Interviewer: The target is 7,8-dihydro-6-hydroxymethylpterin dimethyltransferase: MRIGGLQKVSLIDYPGKISAIVFTQGCNYRCPFCHNKELVYPEFYEEPIPEEDVLSFLEKRKGKLDAVVITGGEPTIQKDLPQFIKKIKSMGYLIKLDTNGSNPETLAELLKKSQIDYVAMDVKAPPSKYDTLTGVETDTKKTQKSIKTIIASGIPHEFRTTVMRPLLKPADVLSIAKEIKGARLYALQKYASPKDKAGSHSSYTSFTDEELARLKDEVKNRYDVDCLIR

The starting nanobody, numbered sequentially along its chain, is: EVQLVESGGGLVQPGGSLRLSCAASGFISSFLVMAWYRQAPGKGRELVAGIFRDGRLAYADSVKGRFTISRDNAKNTLYLQMNSLRPEDTAVYYCAAYSGGGRGSGYTSHWGQGTLVTVSS

The predicted pose of the binder on its target:
Amino acid sequence: MRIGGLQKVSLIDYPGKISAIVFTQGCNYRCPFCHNKELVYPEFYEEPIPEEDVLSFLEKRKGKLDAVVITGGEPTIQKDLPQFIKKIKSMGYLIKLDTNGSNPETLAELLKKSQIDYVAMDVKAPPSKYDTLTGVETDTKKTQKSIKTIIASGIPHEFRTTVMRPLLKPADVLSIAKEIKGARLYALQKYASPKDKAGSHSSYTSFTDEELARLKDEVKNRYDVDCLIR
Amino acid sequence: EVQLVESGGGLVQPGGSLRLSCAASGFISSFLVMAWYRQAPGKGRELVAGIFRDGRLAYADSVKGRFTISRDNAKNTLYLQMNSLRPEDTAVYYCAAYSGGGRGSGYTSHWGQGTLVTVSS
Repeated sequence: MRIGGLQKVSLIDYPGKISAIVFTQGCNYRCPFCHNKELVYPEFYEEPIPEEDVLSFLEKRKGKLDAVVITGGEPTIQKDLPQFIKKIKSMGYLIKLDTNGSNPETLAELLKKSQIDYVAMDVKAPPSKYDTLTGVETDTKKTQKSIKTIIASGIPHEFRTTVMRPLLKPADVLSIAKEIKGARLYALQKYASPKDKAGSHSSYTSFTDEELARLKDEVKNRYDVDCLIR
Repeated sequence: EVQLVESGGGLVQPGGSLRLSCAASGFISSFLVMAWYRQAPGKGRELVAGIFRDGRLAYADSVKGRFTISRDNAKNTLYLQMNSLRPEDTAVYYCAAYSGGGRGSGYTSHWGQGTLVTVSS
């Protein structure tokens, strides 16, 4: 496991649980709005945390933490992700996996083996805009397969979209909501400029609170998917 | 709309104590989690302490043993008792509350505007 960060305590990243967050180093996307460039671009990589140090920390925190959230760049590009999860599960932790959904076969295997207790999957755009939002050539058949697999799994889950102008319009959000019909939760994430993290400013702007509120209601009314603004 | 208003900040000497309060406009018993965060000049916002609806507590390592989070549901108020204060505790302290999103999982976050704590001799 290439680990780029460890947050030792979080109250919100695993719903209802006290968790640690493991940030994996490396991503197969190059999203122009990424807040974690130090996990995505090799020239910004910080020194990796040894896996042994992370496992040692988690061993010491048994009984004090409920869960581990695995996020970062994209955890599913790590070939040893299943073995890493198995070690943490053997300590008695719940696992939340954050993923971009680009590796449906890895995701399906983890779900089948009950290695994940909660999934959060980013859905970046409607299929026609996926390359623009991810900054790379994507195979949207894979992300669509991941969506279906997660919904069919029956485990607690959410889908997330970061909404910003000019990349997305309200109609794009409704198109995504249709694709994830059957989901337990759709989170509309307000865009926040990645100020001072990489010394850059973006020309992207947030949707207004009124626009987000209308979208939230419309997602629920049209597709019966619970929706929240984050 | 949830409103959170912090109070109790101020100037205090090292080793001193302060008690922060966060008054909420809604019933605090309905939130899944309430928490205190702080932001020192030039640094990112960090978790200080949290309390879950079921009473479980969490503390940052840097404040464990010195700070105590508590709540009074009847007064709709979250507290942070800060003892043995150090200059490194100087920051704007923010109250946060997290409500659930219906049948799904996840949070909607609510934030106060903050109260300044300065620890200096």

Designer: All structures and binding outcomes here are computed predictions, not laboratory measurements.

Interviewer: What do the binder edits G50→V and G106→K do?

Designer: G50 grazes target L11, while G106 skims target P15, Y118, L185, L228 and R230. The modelled interaction gets weaker, so the start remains the incumbent, our best so far. No reliable pose emerges; either glycine may sit where a side chain has little room.

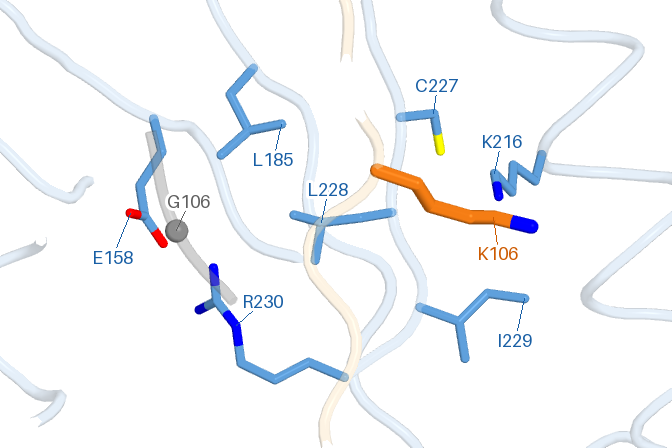
G106→K overlaid on the incumbent's pose near target L185, L228 and R230, with the old residue gray, the new orange and the target blue. Each close-up shows one of several predicted models, with close polar atoms joined by dashes; the text follows the consensus of the predictions, so the two can differ.

Interviewer: And Y98→L with R103→S, in CDR3?

Designer: Y98 rests against target I12, and R103 forms salt bridges with target D224 and D226. This mutant is less likely to bind, by the model. Its placement is uncertain, but lost aromatic packing or charge pairing could be responsible.

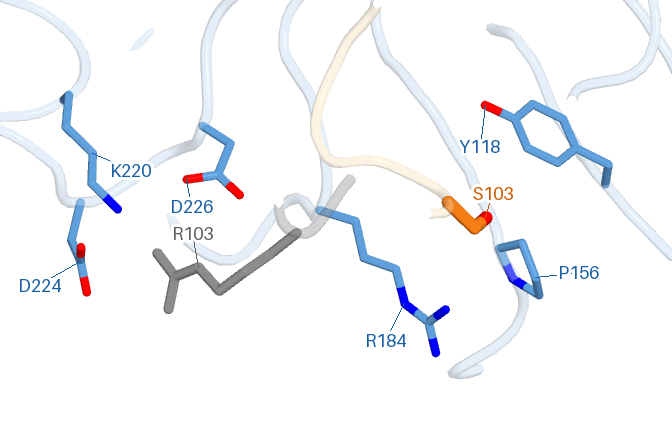
R103→S overlaid on the incumbent's pose near target K220, D224 and D226.

Interviewer: What about F52→W and R56→N, in CDR2?

Designer: F52 nestles against target L11, G16, K17 and I18; R56 pairs with target D66 and hydrogen-bonds to G16's backbone. The modelled interaction weakens, with no dependable pose. Tryptophan may be too bulky, and neutral asparagine cannot make the salt bridge.

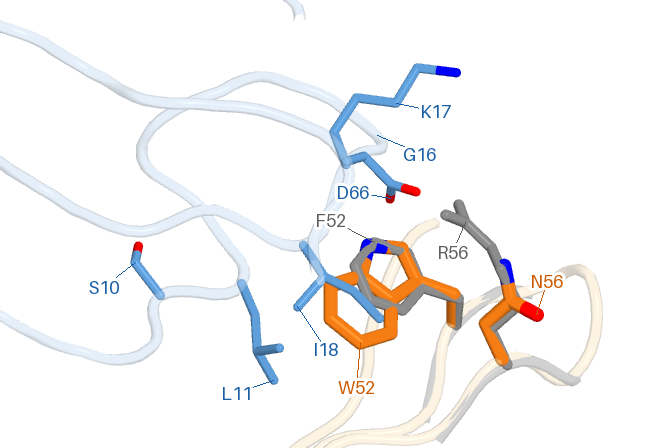
F52→W and R56→N overlaid on the incumbent's pose near target L11, G16 and D66.

Interviewer: How do G104→L and S105→G fare?

Designer: G104's backbone hydrogen-bonds to target D226, while S105 touches target P15 and bonds to Y118. Binding becomes less likely, by the model. Without a trustworthy pose, neither edit can be singled out.

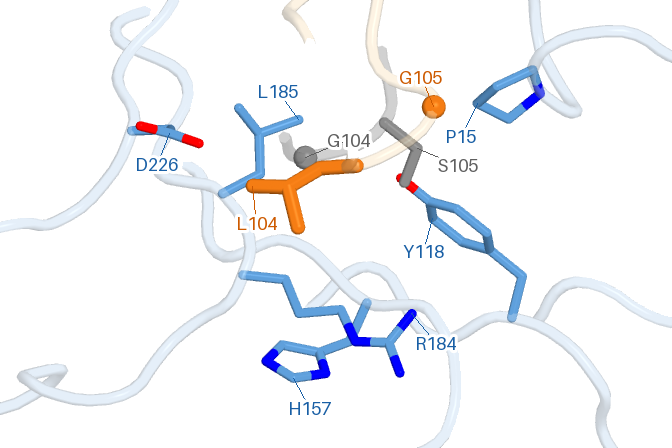
G104→L and S105→G beside target P15, Y118 and D226.

Interviewer: Suppose G102→R comes with R103→E?

Designer: G102 only brushes target D226, one of R103's acidic partners. The modelled interaction is about the same, and the incumbent stays. E103 has no lasting contact, and binder G104 and S105 lose their hydrogen bonds, but R102 now pairs with D226, perhaps compensating.

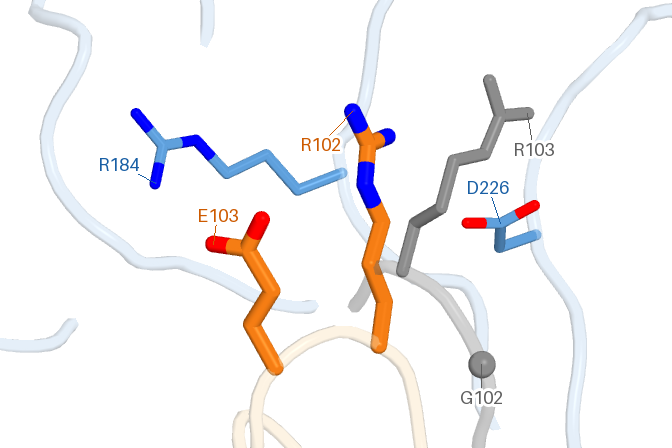
G102→R and R103→E near target R184 and D226, with the old binder overlaid on the new pose.

Interviewer: What of S30→R and S105→T?

Designer: S30, in CDR1, has no stable contact; S105 meets target P15 and Y118. The mutant is about as likely to bind, by the model, and is not kept. R30 stays uninvolved, and T105 bonds to Y118 through its backbone. Binder R103 and G104 lose their backbone bonds to target D226, suggesting these are dispensable.

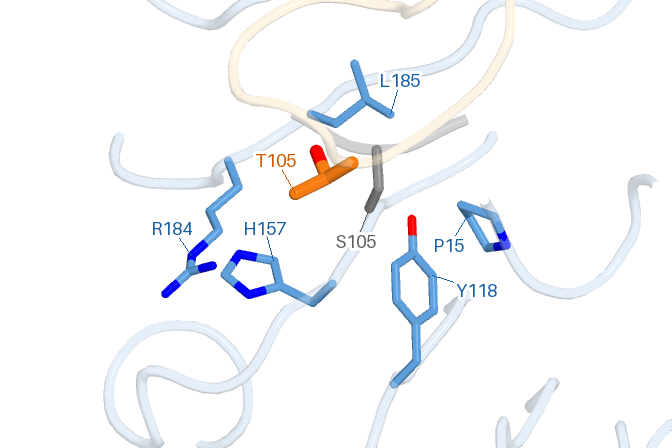
S105→T beside target P15 and Y118.

Interviewer: And R56→T with R103→Y?

Designer: These arginines pair with target acids, R56 with D66 and R103 with D224 and D226. The modelled interaction gets weaker. No clear pose forms, plausibly because both charge anchors disappear together.

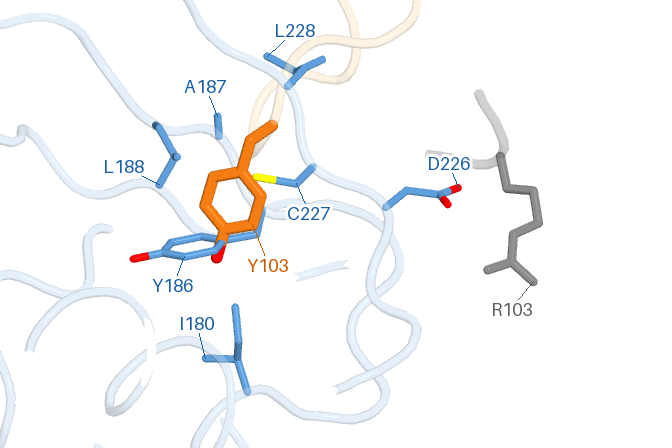
R103→Y overlaid on the incumbent's pose near target D226 and L228.

Interviewer: What happens with S105→R and Y107→H?

Designer: S105 bonds to target Y118; Y107 lies against target I12 and P15 and bonds to G16's backbone. By the model, binding is less likely. The pose is unresolved, though arginine may crowd the loop and histidine may lack tyrosine's reach.

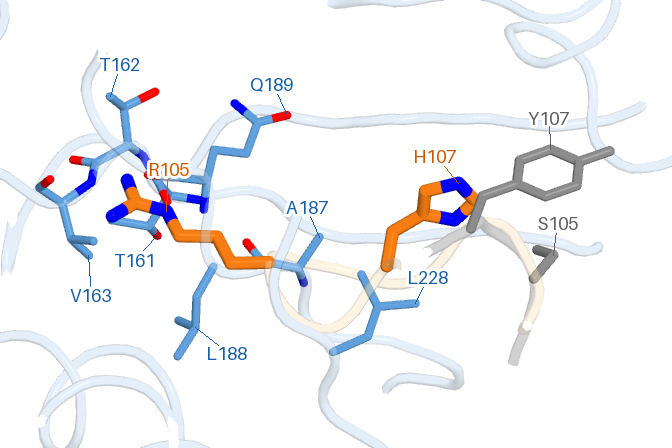
S105→R and Y107→H overlaid on the incumbent's pose near target A187, L188 and L228.

Interviewer: How about G50→Y and Y98→M?

Designer: G50 lightly touches target L11, and Y98 leans on target I12. The modelled interaction weakens, leaving the start as incumbent. There is no convincing pose. Both mutants that enlarge position 50 lose, hinting at limited space, although each carries another edit.

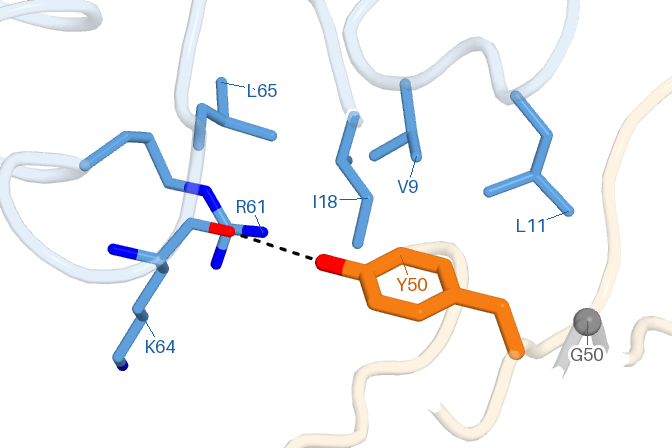
G50→Y near target V9, L11 and I18.

Interviewer: What do A58→W and S105→G give?

Designer: A58, in CDR2, just reaches target V9, L11 and I18; S105 contacts target P15 and Y118. The modelled interaction gets stronger, and this mutant becomes the incumbent. W58 presses onto that hydrophobic patch, while G105 gives up the Y118 bond. Binder G104 loses its bond to target D226, but T108 gains one to target I229's backbone. Added burial or a more flexible loop could explain the gain.

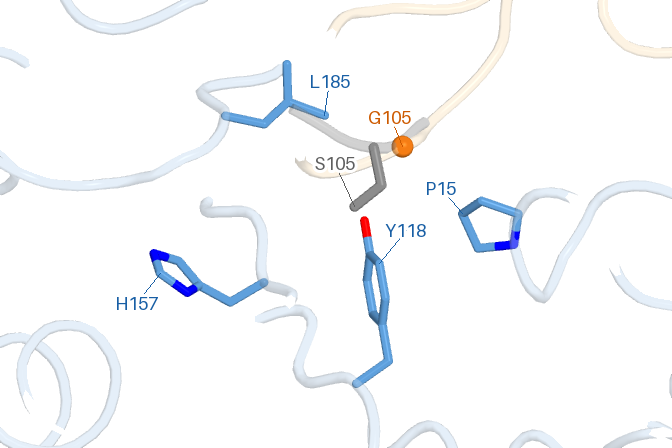
S105→G near target P15, Y118 and L185.

Interviewer: And A35→L with G105→S?

Designer: A35 has no persistent contact, and G105 skims target Y118, L185, L228 and R230. The modelled interaction hardly changes, so neither edit is kept. L35 reaches target L11 as binder V33 loses it; S105 meets Y118, while T108's bond disappears. The gains and losses may cancel.

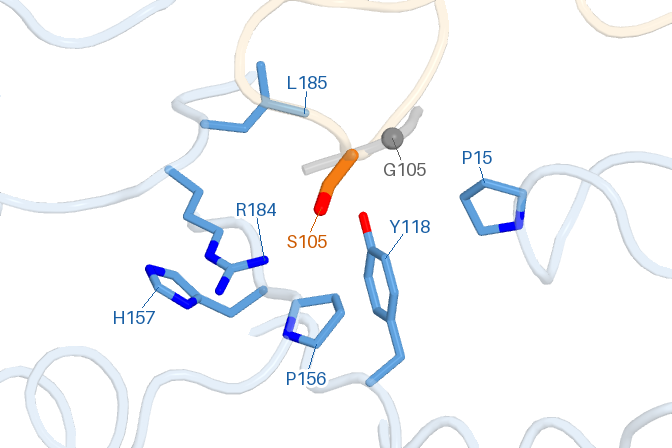
G105→S near target Y118 and L185.

Interviewer: What about L32→P and T108→S?

Designer: L32 makes no consistent contact; T108 bonds to target I229's backbone. This mutant is more likely to bind, by the model, and takes over as incumbent. P32 still makes no steady contact and S108 keeps the bond, so contacts do not explain the improvement.

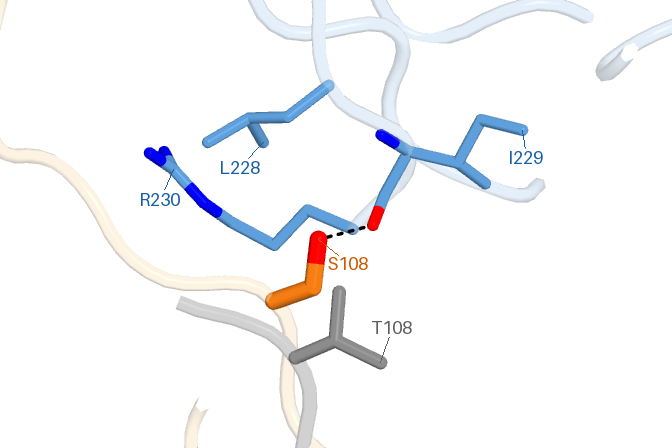
T108→S beside target L228, I229 and R230.

Interviewer: How do I51→M and W58→A compare?

Designer: I51 has no regular target partner, whereas W58 covers target V9, L11 and I18. The modelled interaction strengthens, and both edits carry forward. M51 grazes L11, and A58 still sits against L11 and I18. Tryptophan therefore seems unnecessary, though neither edit can take sole credit.

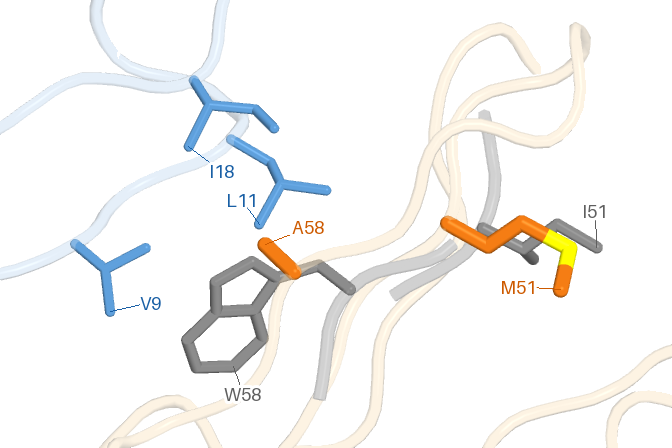
W58→A and I51→M near target V9, L11 and I18.

Interviewer: And R56→K with G104→L?

Designer: R56 holds target D66 and G16's backbone; G104's backbone now bonds to target Y118. The modelled interaction gets far weaker. K56 keeps the salt bridge and touches target I18 but loses the G16 bond. L104 retains its bond and meets target R184. Arginine's forked head may be needed to hold both partners, or leucine may strain the loop.

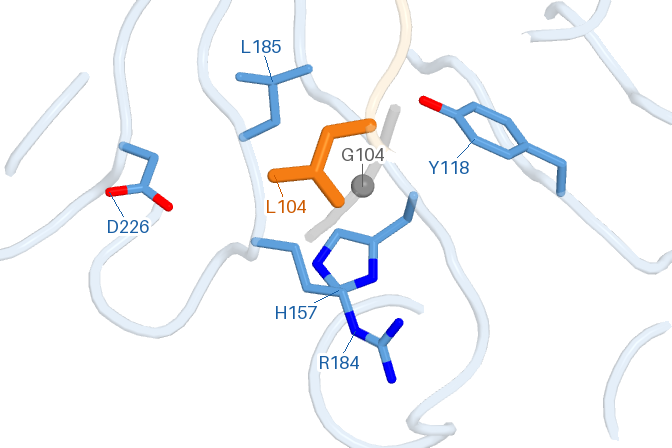
G104→L beside target Y118 and R184.

Interviewer: What comes of A58→Y and G104→D?

Designer: A58 contacts target L11 and I18, and G104 bonds to target Y118. The mutant is less likely to bind, by the model. Y58 trades I18 for target V9; D104 keeps the bond, touches target P156 and forms a salt bridge with R184. Those added contacts do not explain the decline, but losing glycine's flexibility might.

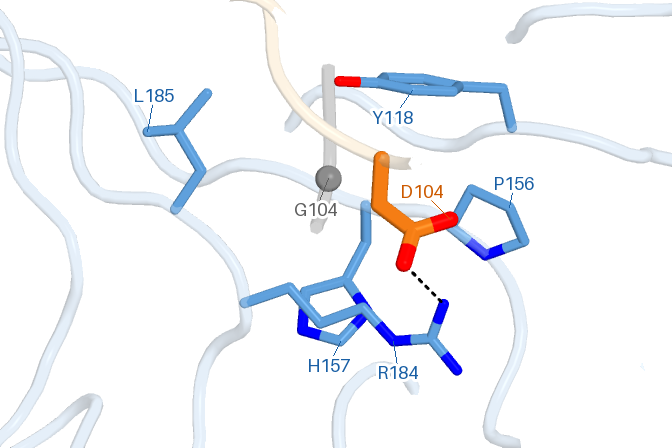
G104→D beside target Y118, P156 and R184.

Interviewer: Suppose the edits are G105→W and G106→E?

Designer: Both glycines lie lightly over target P15, Y118, E158, L185 and L228. Binding becomes far less likely, by the model. W105 meets P15 and Y118, and E106 meets L228, but the pose shifts, breaking backbone bonds from binder G104 to Y118 and binder Y107 to target R230. The added bulk probably displaces the loop.

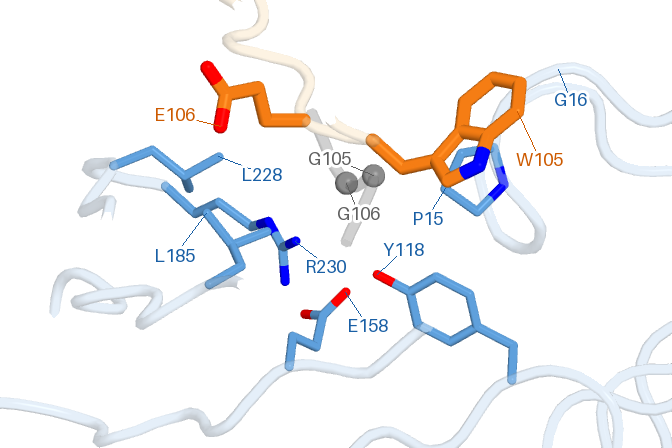
G105→W and G106→E near target P15, Y118, E158 and L228.

Interviewer: And F52→L with G104→L?

Designer: F52 spans target L11, G16, K17 and I18, while G104 bonds to target Y118. The modelled interaction gets weaker, and the incumbent stands. L52 keeps only L11 and I18, and L104 has no lasting contact. Leucine probably covers this patch less well than phenylalanine, though every mutant replacing G104 also loses.

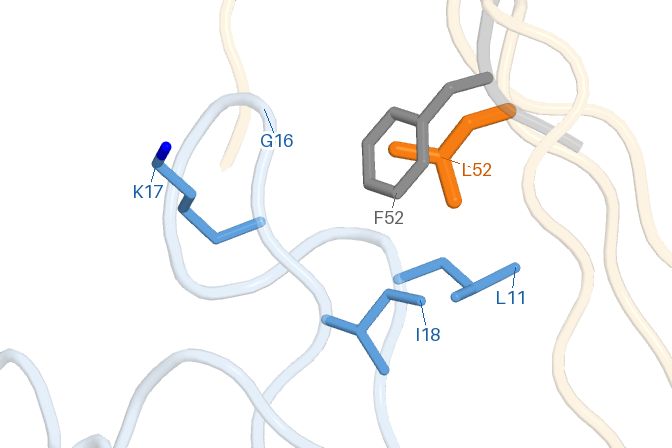
F52→L beside target L11, G16, K17 and I18.

Interviewer: Which design is best overall?

Designer: The incumbent carrying L32→P, I51→M, S105→G and T108→S. It has a confidently predicted interface and is far more likely to bind than the start, by the model: EVQLVESGGGLVQPGGSLRLSCAASGFISSFPVMAWYRQAPGKGRELVAGMFRDGRLAYADSVKGRFTISRDNAKNTLYLQMNSLRPEDTAVYYCAAYSGGGRGGGYSSHWGQGTLVTVSS

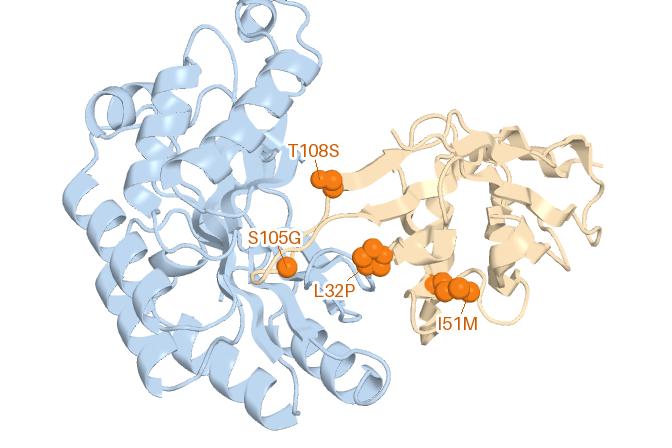
The final complex, with the target pale blue, the binder pale orange and side chains that differ from the start as orange spheres.

Interviewer: What does this target want from a binder?

Designer: The predictions favor hydrophobic cover for target V9, L11, I12, P15 and I18, supplied by binder V33, L47 and A58 and the aromatic F52, Y98 and Y107. They favor arginine at 56, engaging both target D66 and G16, while binder D61 adds a salt bridge to target R61. In CDR3, they favor glycines at 104 to 106, with hydrogen bonds from G104, Y107 and S108 to target Y118, R230 and I229, respectively.

Because edits come in pairs, individual preferences remain inferences. Still, the predictions argue against bulk at binder positions 50 and 104 to 106, replacing those aromatics, or leaving both 102 and 103 without arginine.